Engineer: The target is an EthD domain-containing protein from Alphaproteobacteria.

Target sequence: MIKVISMLKRRADITHQHFSDYWYNIHAPLGNRIAPADALSARYVQNHALTMKGGGEAPYDAVAELYFEDMAAMKRWTDWYHSEAGKPLRDDELNFMDVSQRVIVVTDERVMRDNLTERLAALKGASK

Starting nanobody, numbered sequentially along its chain: EVQLVESGGGLVQAGGSLRLSCVASGIISDKNAMAWYRQPPGNERDWVATIYREIELYADSVKGRFTVSRDNAKNTLYLQMNSLEPEDTATYYCWDIRKGIWGQGTLVTVSS

Predicted structure:
């Protein structure tokens, strides 16, 4: 399993809220509509930076996570993304993000503990 | 060369309504994202609303009170503002996101 992690920064001339809403409601749905099914990641997660008390502006506005079964699956995505067919998605990035500040890391995820599902279930049951 | 001209600002009492217009000298395509921003006195520009194709986005502070729309045949972007509050007092700008072009702005003053 391969996870591609991307750190995203908004354009200097838009607000964080504008970036966040554009990414979730316009950009990601566009990608889902125009990419071939065999090029899409198995899981796509958006992480939107929160405003923390006493903290300044976060260094990035968002972290994107794309999950692929293997390197071949990832290659189908990257080949499509860089092709002429992927150009509408690449062009739309310019409407909300500063592509010059994007950082991409291809990773091998290693889970060291996973109690989240159990603990969320316990919390939900305790509040009832 | 595309130029954007806002109009429809003015003085209005709290609870009132205004409709802002933004006329483009060139073609407004539904493939271009268009936005409204506002600048309160002495503050930075804040995002208000965006329209892209049939999708409308709103800042939380205006959701349910403001409506963005456009008429491609007239090359015009609209902002319908209802239930205005003194905090809505600002110069309102339309913006062609792809081209990076701002209008001159129209002043809205909401009195309490």
């Amino acid at each position: 399993m391969i996870k591609v992690i991307s750190m995203l920064k908004r354009r200097a001339d838009i607000t964080h809220q504008h970036f966040s809403d554009y990414w979730y409601n316009i950009h990601a749905p566009l990608g889902n509509r125009i990419a071939p099914a065999d090029a899409l990641s198995a899981r796509y997660v958006q992480n939107h930076a929160l405003t923390m008390k006493g903290g300044g502006e976060a260094p990035y506005d968002a972290v994107a996570e794309l999950y692929f079964e293997d390197m071949a699956a990832m290659k189908r995505w990257t080949d499509w993304y860089h092709s002429e067919a992927g150009k509408p998605l690449r062009d739309d990035e310019l409407n909300f993000m500063d592509v010059s500040q994007r950082v991409i890391v291809v990773t091998d995820e290693r889970v060291m503990r996973d109690n989240l599902t159990e603990r969320l279930a316990a919390l939900k049951g305790a509040s009832k | 060369e595309v130029q954007l001209v806002e109009s429809g600002g003015g003085l209005v009492q709290a609870g009132g309504s205004l409709r802002l217009s933004c006329v483009a000298s060139g073609i407004i395509s539904d493939k271009n994202a268009m936005a409204w921003y506002r600048q309160p006195p002495g503050n930075e520009r804040d995002w208000v609303a965006t329209i892209y194709r049939e999708i409308e986005l709103y800042a939380d502070s205006v959701k349910g009170r403001f409506t963005v729309s456009r008429d491609n045949a007239k090359n015009t972007l609209y902002l319908q503002m209802n239930s205005l509050e003194p905090e809505d007092t600002a110069t309102y700008y339309c913006w062609d996101i792809r081209k990076g072009i701002w209008g001159q702005g129209t002043l809205v003053t909401v009195s309490s």

Every structure and binding outcome here comes from prediction, and none has been measured.

What does Leu57→Trp do in the binder's CDR2?

Analyst: It is predicted to be very harmful. Leu57 rests against the target's helical residues Asp21, Tyr22, Asn25 and Ile26, whereas with tryptophan the calculation finds no reliable binding arrangement. The large, rigid ring may not fit against that helix.

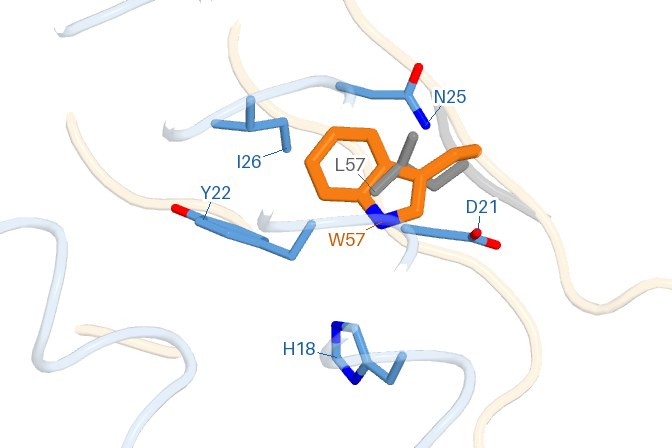
Leu57→Trp, overlaid on the earlier pose near target Asp21, Tyr22, Asn25 and Ile26, with the old side chain gray, the new one orange and target residues blue. These views use one predicted model apiece and draw its polar contacts as dashes; some don't hold up in repeat predictions, and the text doesn't count them.

Engineer: How about Thr50→Ile + Tyr52→Asn in CDR2 + Arg98→Thr in CDR3?

Analyst: The calculation disfavors this variant. In the starting design, Thr50 hydrogen-bonds to the target's His18, Tyr52 lies against its Ile26, and Arg98 hydrogen-bonds to its Asn95. Isoleucine has no hydroxyl and the other replacements are shorter, but the resulting pose is uncertain and no single swap can be blamed.

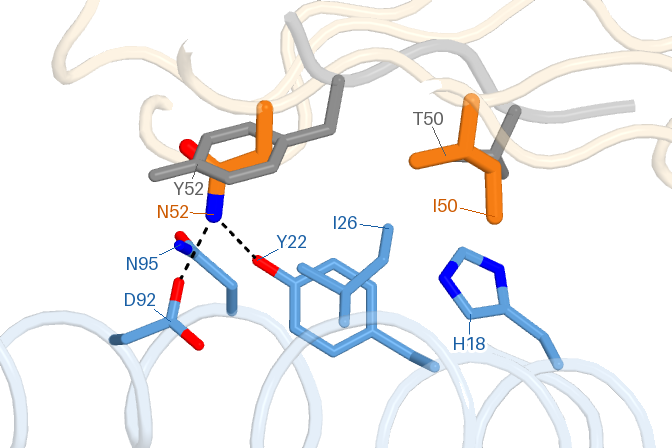
Tyr52→Asn and Thr50→Ile with target His18, Tyr22, Ile26 and Asp92.

Engineer: And Leu57→Gly?

Analyst: That is expected to help, and it becomes the template. Glycine only grazes the target's Asn25 and Ile26, and the binder shifts. Its Thr50 gains packing on target Tyr22 and Ile26, its Trp47 trades Gln17 and His18 for Asn25, and its Tyr37 loses a hydrogen bond to the Thr15 backbone. Removing leucine may let neighboring residues settle closer.

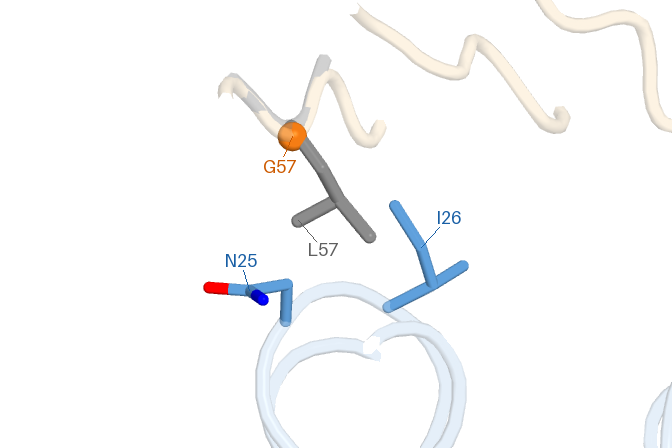
Leu57→Gly near target Asn25 and Ile26, with the old binder overlaid on the new pose.

Engineer: What comes of Ile55→Met, also in CDR2?

Analyst: It is predicted to stabilize the complex, so it is kept. Ile55 touches the target's Ile26, Pro29 and Leu30, while methionine retains only Ile26. Elsewhere, binder Ala33 meets target Asn95, Tyr37 regains its bond to Thr15, and Trp47 returns from Asn25 to Gln17, though Tyr52 loses Leu30 and Asp92. The flexible, unbranched chain perhaps allows better seating overall.

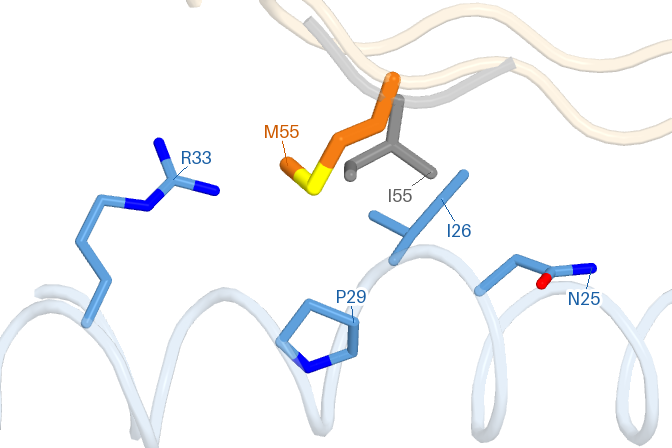
Ile55→Met near target Ile26 and Pro29, with the old binder overlaid on the new pose.

Engineer: What if the template takes Gly57→Val?

Analyst: The calculation favors it, and valine joins the template. Where glycine just brushes the target's Asp21, valine packs against Asp21, Asn25 and Ile26, plausibly filling the space with less bulk than leucine. Binder Tyr52 also gains target Asp92, and Ile97 gains Arg11. These apparently outweigh Thr50 leaving Ile26, Arg98 losing a hydrogen bond to the Asp91 backbone, and binder Asp60 approaching the like-charged Asp21.

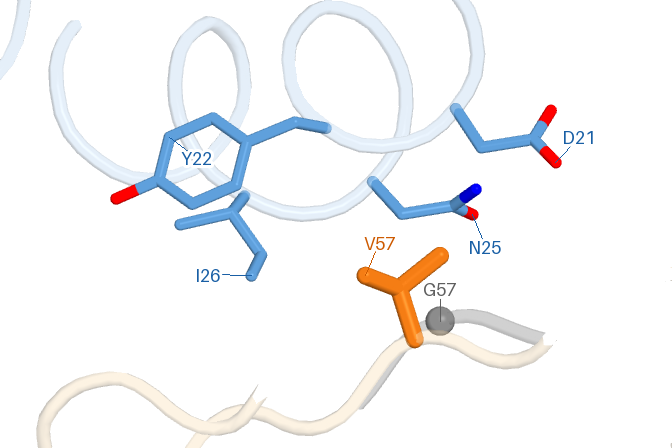
Gly57→Val with target Asp21, Asn25 and Ile26.

Engineer: How does Tyr52→Trp + Ile97→Leu + Arg98→Asp fare?

Analyst: It is expected to hurt badly. The template's Tyr52 contacts target Ile26 and Asp92, Ile97 contacts Arg11 and Asn95, and Arg98 lies along Leu94 and Asn95. No dependable pose remains after the swaps. Added bulk at 52, altered branching at 97, or a negative charge near the target's acidic Asp91 could each contribute.

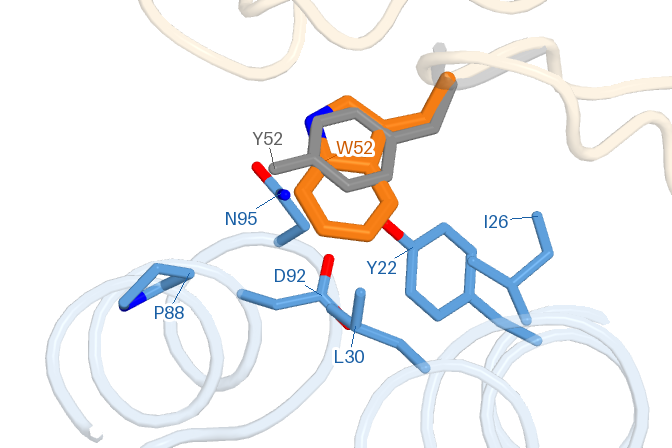
Tyr52→Trp overlaid on the earlier pose, with target Tyr22, Ile26, Leu30 and Asp92.

Engineer: What about Gly100→Lys in CDR3?

Analyst: It is predicted to be harmless but brings no gain, so the template keeps glycine. Gly100 has no consistent target contact. Lysine places a positive charge near the target's Arg11, and binder Ile97 loses its packing on that arginine. Neither change seems to cost much, perhaps because a flexible lysine can move aside.

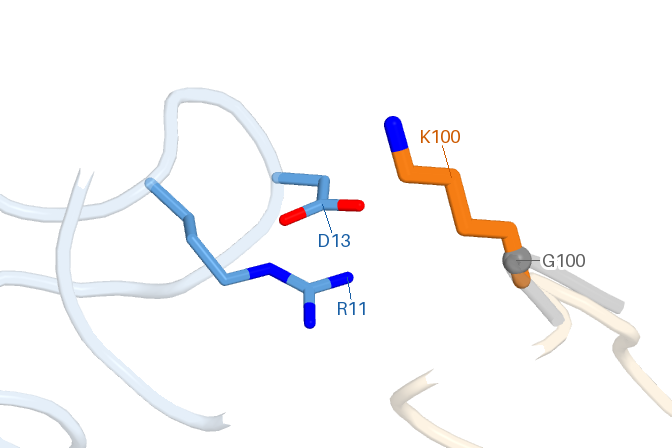
Gly100→Lys with target Arg11 and Asp13.

Engineer: Consider Tyr52→Leu + Val57→Met + Arg98→Tyr.

Analyst: That combination is predicted to destabilize the complex severely. It alters the side chains meeting the target's Ile26 and Asp92, its Asp21 and Asn25, and its Leu94 and Asn95, and the binder can no longer be placed with confidence. Methionine may be too long for position 57, but the swaps cannot be judged separately.

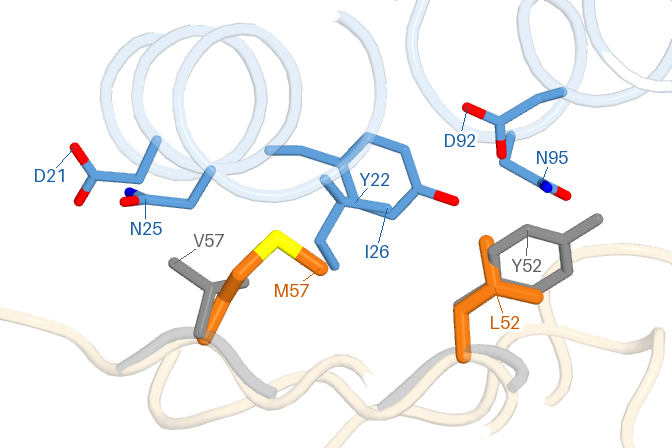
Val57→Met and Tyr52→Leu overlaid on the earlier pose, with target Asp21, Asn25, Ile26 and Asp92.

Engineer: And Arg98→Trp alone?

Analyst: The calculation strongly disfavors it. Arginine packs against the target's Leu94 and Asn95, but the tryptophan variant adopts a different pose, with the ring on target Pro29 and a backbone hydrogen bond to Arg33. This suggests that the ring does not support the original arrangement in this template.

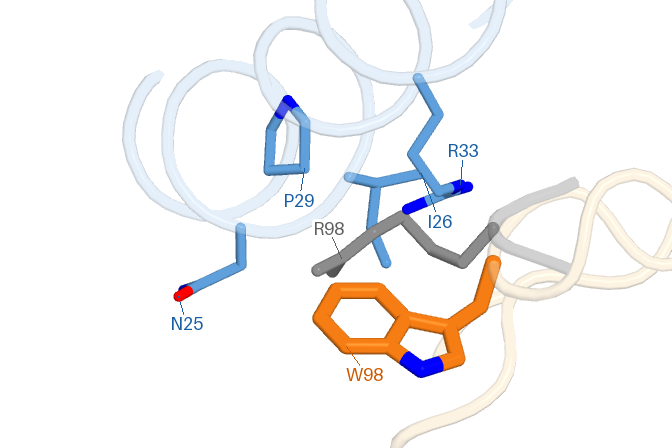
Arg98→Trp near target Pro29 and Arg33, with the old binder overlaid on the new pose.

Engineer: What does Tyr58→Ala do in CDR2?

Analyst: This swap is predicted to be helpful and is carried forward. Tyrosine and alanine both make only glancing contact with the target's Asp21, so the contacts do not explain the gain.

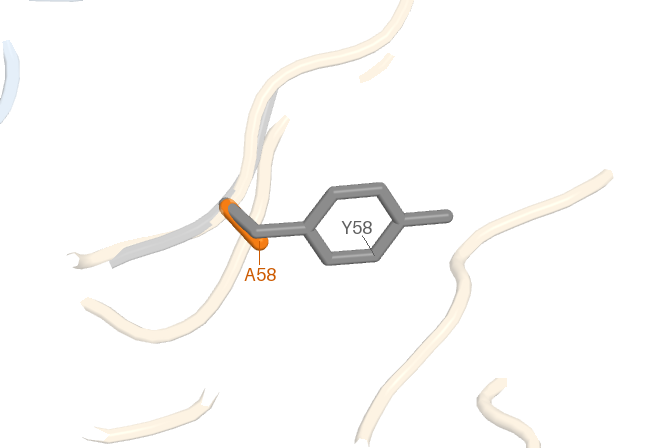
Tyr58→Ala, with no target residue close enough to be drawn.

Engineer: With Ala58 in place, how does Arg98→Trp do?

Analyst: Again it is expected to hurt a great deal, now leaving no trustworthy pose. In this template, Arg98 packs on the target's Leu94 and Asn95 and hydrogen-bonds to Asn95 and the Asp91 backbone. Tryptophan lacks arginine's flexible reach and charged tip, and apparently nothing here makes up for them.

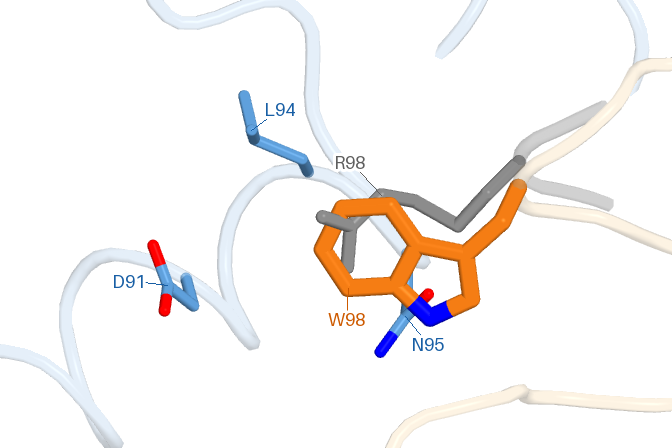
Arg98→Trp overlaid on the earlier pose, with target Asp91, Leu94 and Asn95.

Engineer: What about Ala33→Val in CDR1?

Analyst: It is predicted to be harmful. Both residues touch the target's Tyr22 and Asn95, but alanine's backbone hydrogen bond to Asn95 disappears with valine, as does binder Tyr52's packing on Tyr22. The extra methyl groups probably hold the surfaces a little apart, so alanine stays.

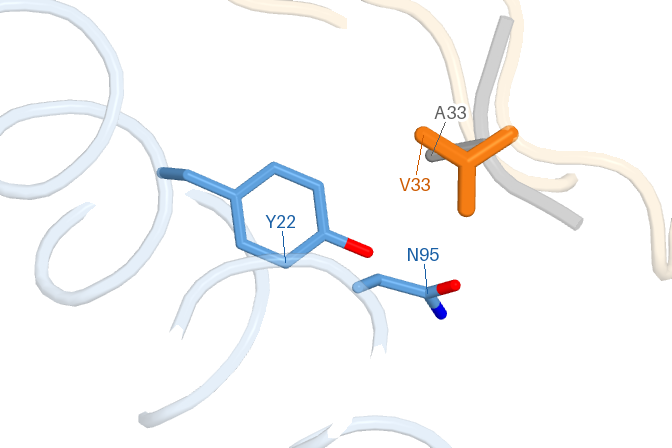
Ala33→Val with target Tyr22 and Asn95.

Engineer: How does Asn32→Asp in CDR1 + Tyr52→Lys + Arg98→Trp turn out?

Analyst: Together they are predicted to stabilize the complex, and all three enter the template. Asn32 only skims the target's Asn95, and aspartate has no regular contact. Lys52 gives up tyrosine's contact with target Tyr22, keeps Ile26 and Asp92, and adds a salt bridge to Asp92. Trp98 loses arginine's hydrogen bonds but packs on target Asp91 and Leu94. Since tryptophan alone is disfavored, its effect seems to depend on the accompanying swaps.

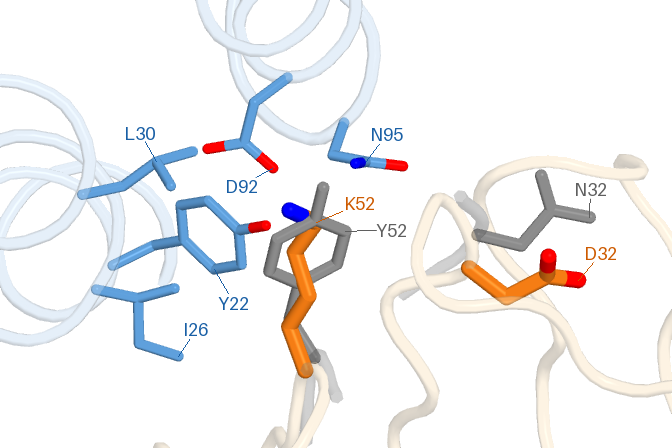
Tyr52→Lys and Asn32→Asp with target Tyr22, Ile26, Asp92 and Asn95.

Engineer: What happens with Lys52→Tyr, leaving the other two in place?

Analyst: The reversal is expected to hurt severely, and no convincing pose emerges. This isolates Lys52 as important alongside Asp32 and Trp98. Its hydrocarbon stem lies against the target's Ile26 while its positive tip pairs with Asp92. Tyrosine can supply packing but no salt bridge, which this template probably depends on.

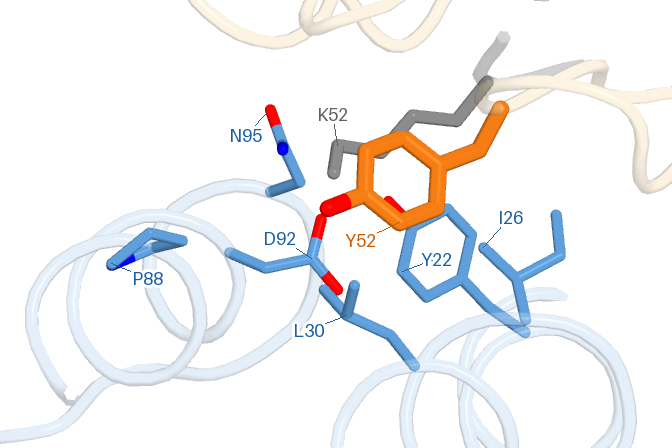
Lys52→Tyr overlaid on the earlier pose, with target Tyr22, Ile26, Leu30 and Asp92.

Engineer: And Val57→Thr?

Analyst: It is heavily disfavored by the calculation. Val57 sits against the target's Asp21 and Asn25, and threonine leaves the binding arrangement unresolved despite its similar shape. Glycine is tolerated in an earlier template, so lost packing may not be the whole explanation. Covering a hydroxyl without a suitable hydrogen-bond partner could be costly.

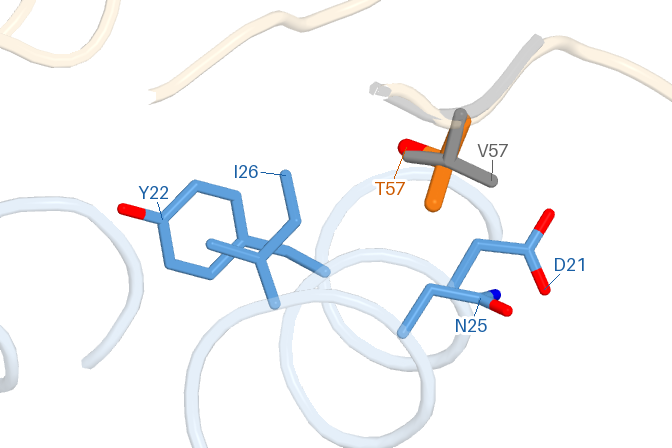
Val57→Thr overlaid on the earlier pose, with target Asp21, Tyr22, Asn25 and Ile26.

Engineer: What is the outcome for Thr50→Tyr?

Analyst: A large destabilization of the complex is predicted. Thr50 nestles against the target's His18 and Tyr22 and hydrogen-bonds to His18, while tyrosine yields no reliable pose. It also has a hydroxyl, but at the far end of a ring, so it probably overshoots the histidine and crowds the site.

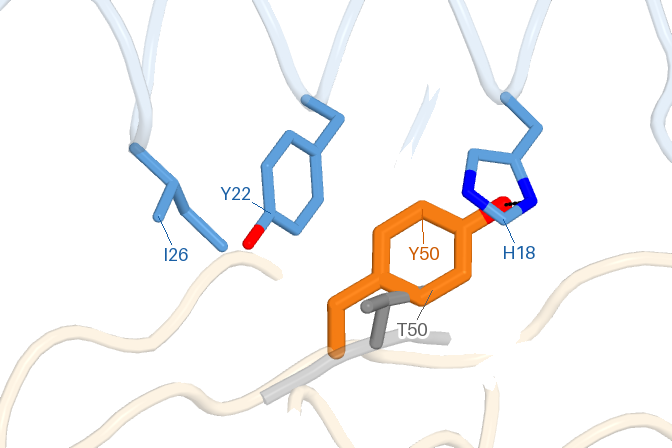
Thr50→Tyr with target His18, Tyr22 and Ile26.

Engineer: How about Trp95→Glu in the binder's CDR3?

Analyst: That is predicted to be highly harmful. The tryptophan covers Asp13 and Ile14 in a target loop, and with glutamate the docking becomes uncertain. The swap removes a broad hydrophobic face and could put a negative charge beside Asp13, and either might account for the loss.

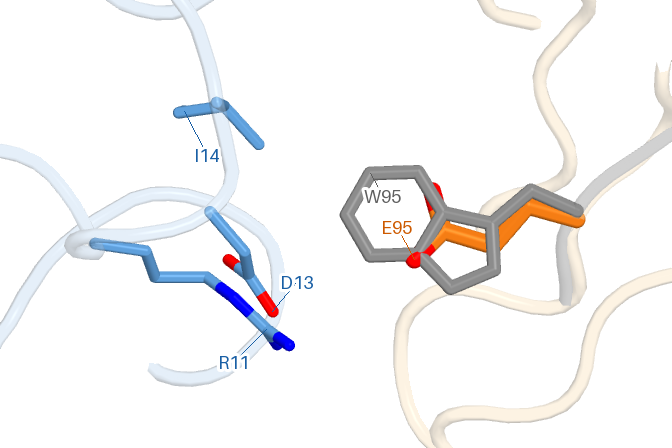
Trp95→Glu overlaid on the earlier pose, with target Arg11, Asp13 and Ile14.

Engineer: And Val57→Phe?

Analyst: It is expected to hurt greatly. Valine's snug contact with the target's Asp21 and Asn25 gives way to a complex with no well-defined pose. As with tryptophan at this position, the likely problem is too little room for a ring, however hydrophobic it is.

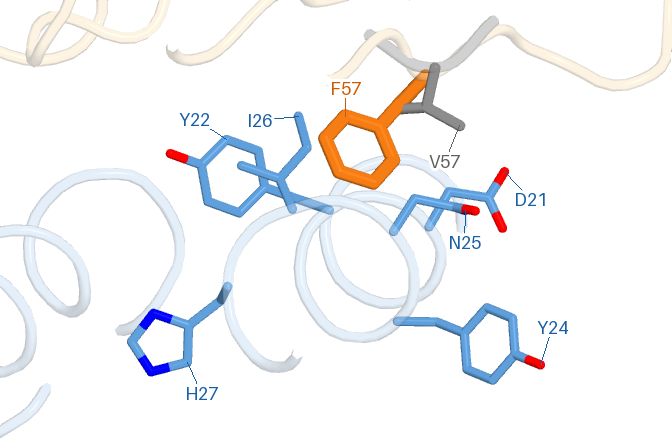
Val57→Phe overlaid on the earlier pose, with target Asp21, Tyr22, Asn25 and Ile26.

Engineer: Which design comes out best overall?

Analyst: The template carrying Asn32→Asp + Tyr52→Lys + Ile55→Met + Leu57→Val + Tyr58→Ala + Arg98→Trp. The calculation favors it far above the starting design and models its interface with confidence.

Its sequence is: EVQLVESGGGLVQAGGSLRLSCVASGIISDKDAMAWYRQPPGNERDWVATIKREMEVAADSVKGRFTVSRDNAKNTLYLQMNSLEPEDTATYYCWDIWKGIWGQGTLVTVSS

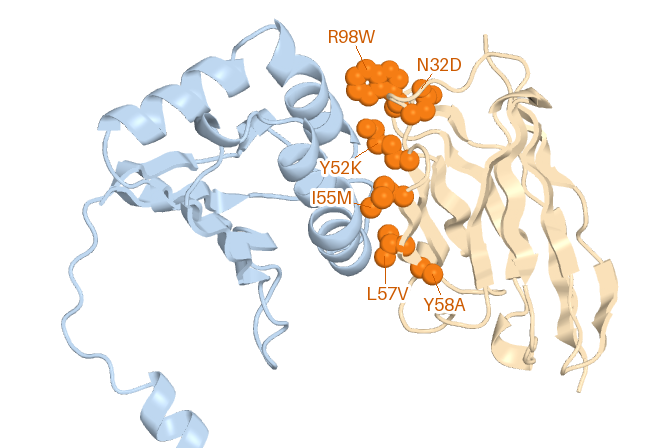
The whole final complex, with the target pale blue, the binder pale orange and side chains that differ from the start as orange spheres.

Engineer: So what does this target want from a binder?

Analyst: The predictions favor compact side chains against the target's helical stretch from His18 to Ile26. That means a small nonpolar valine at binder position 57, threonine at 50 to hydrogen-bond with His18, and alanine at 33 beside Tyr22 and Asn95. Flexible Met55 covers Ile26, and Ala58 is preferred for reasons the contacts leave open. The binder's framework residues Tyr37 and Trp47 also hold this helix, though neither is varied.

Near the target's Asp91 and Asp92, the predictions favor positive charge. Binder Lys52 pairs with Asp92, and the unchanged Lys31 with Asp91. In CDR3, Trp95 provides a hydrophobic face for the target's Asp13 and Ile14, while Ile97 rests on its Arg11 and Asn95. Trp98, against target Asp91 and Leu94, is favored only in the company of Lys52 and Asp32.

On the binder, the predictions argue against aromatic rings at 50 or 57, threonine at 57, extra bulk at 33, glutamate at 95, and replacing Arg98 with tryptophan on its own.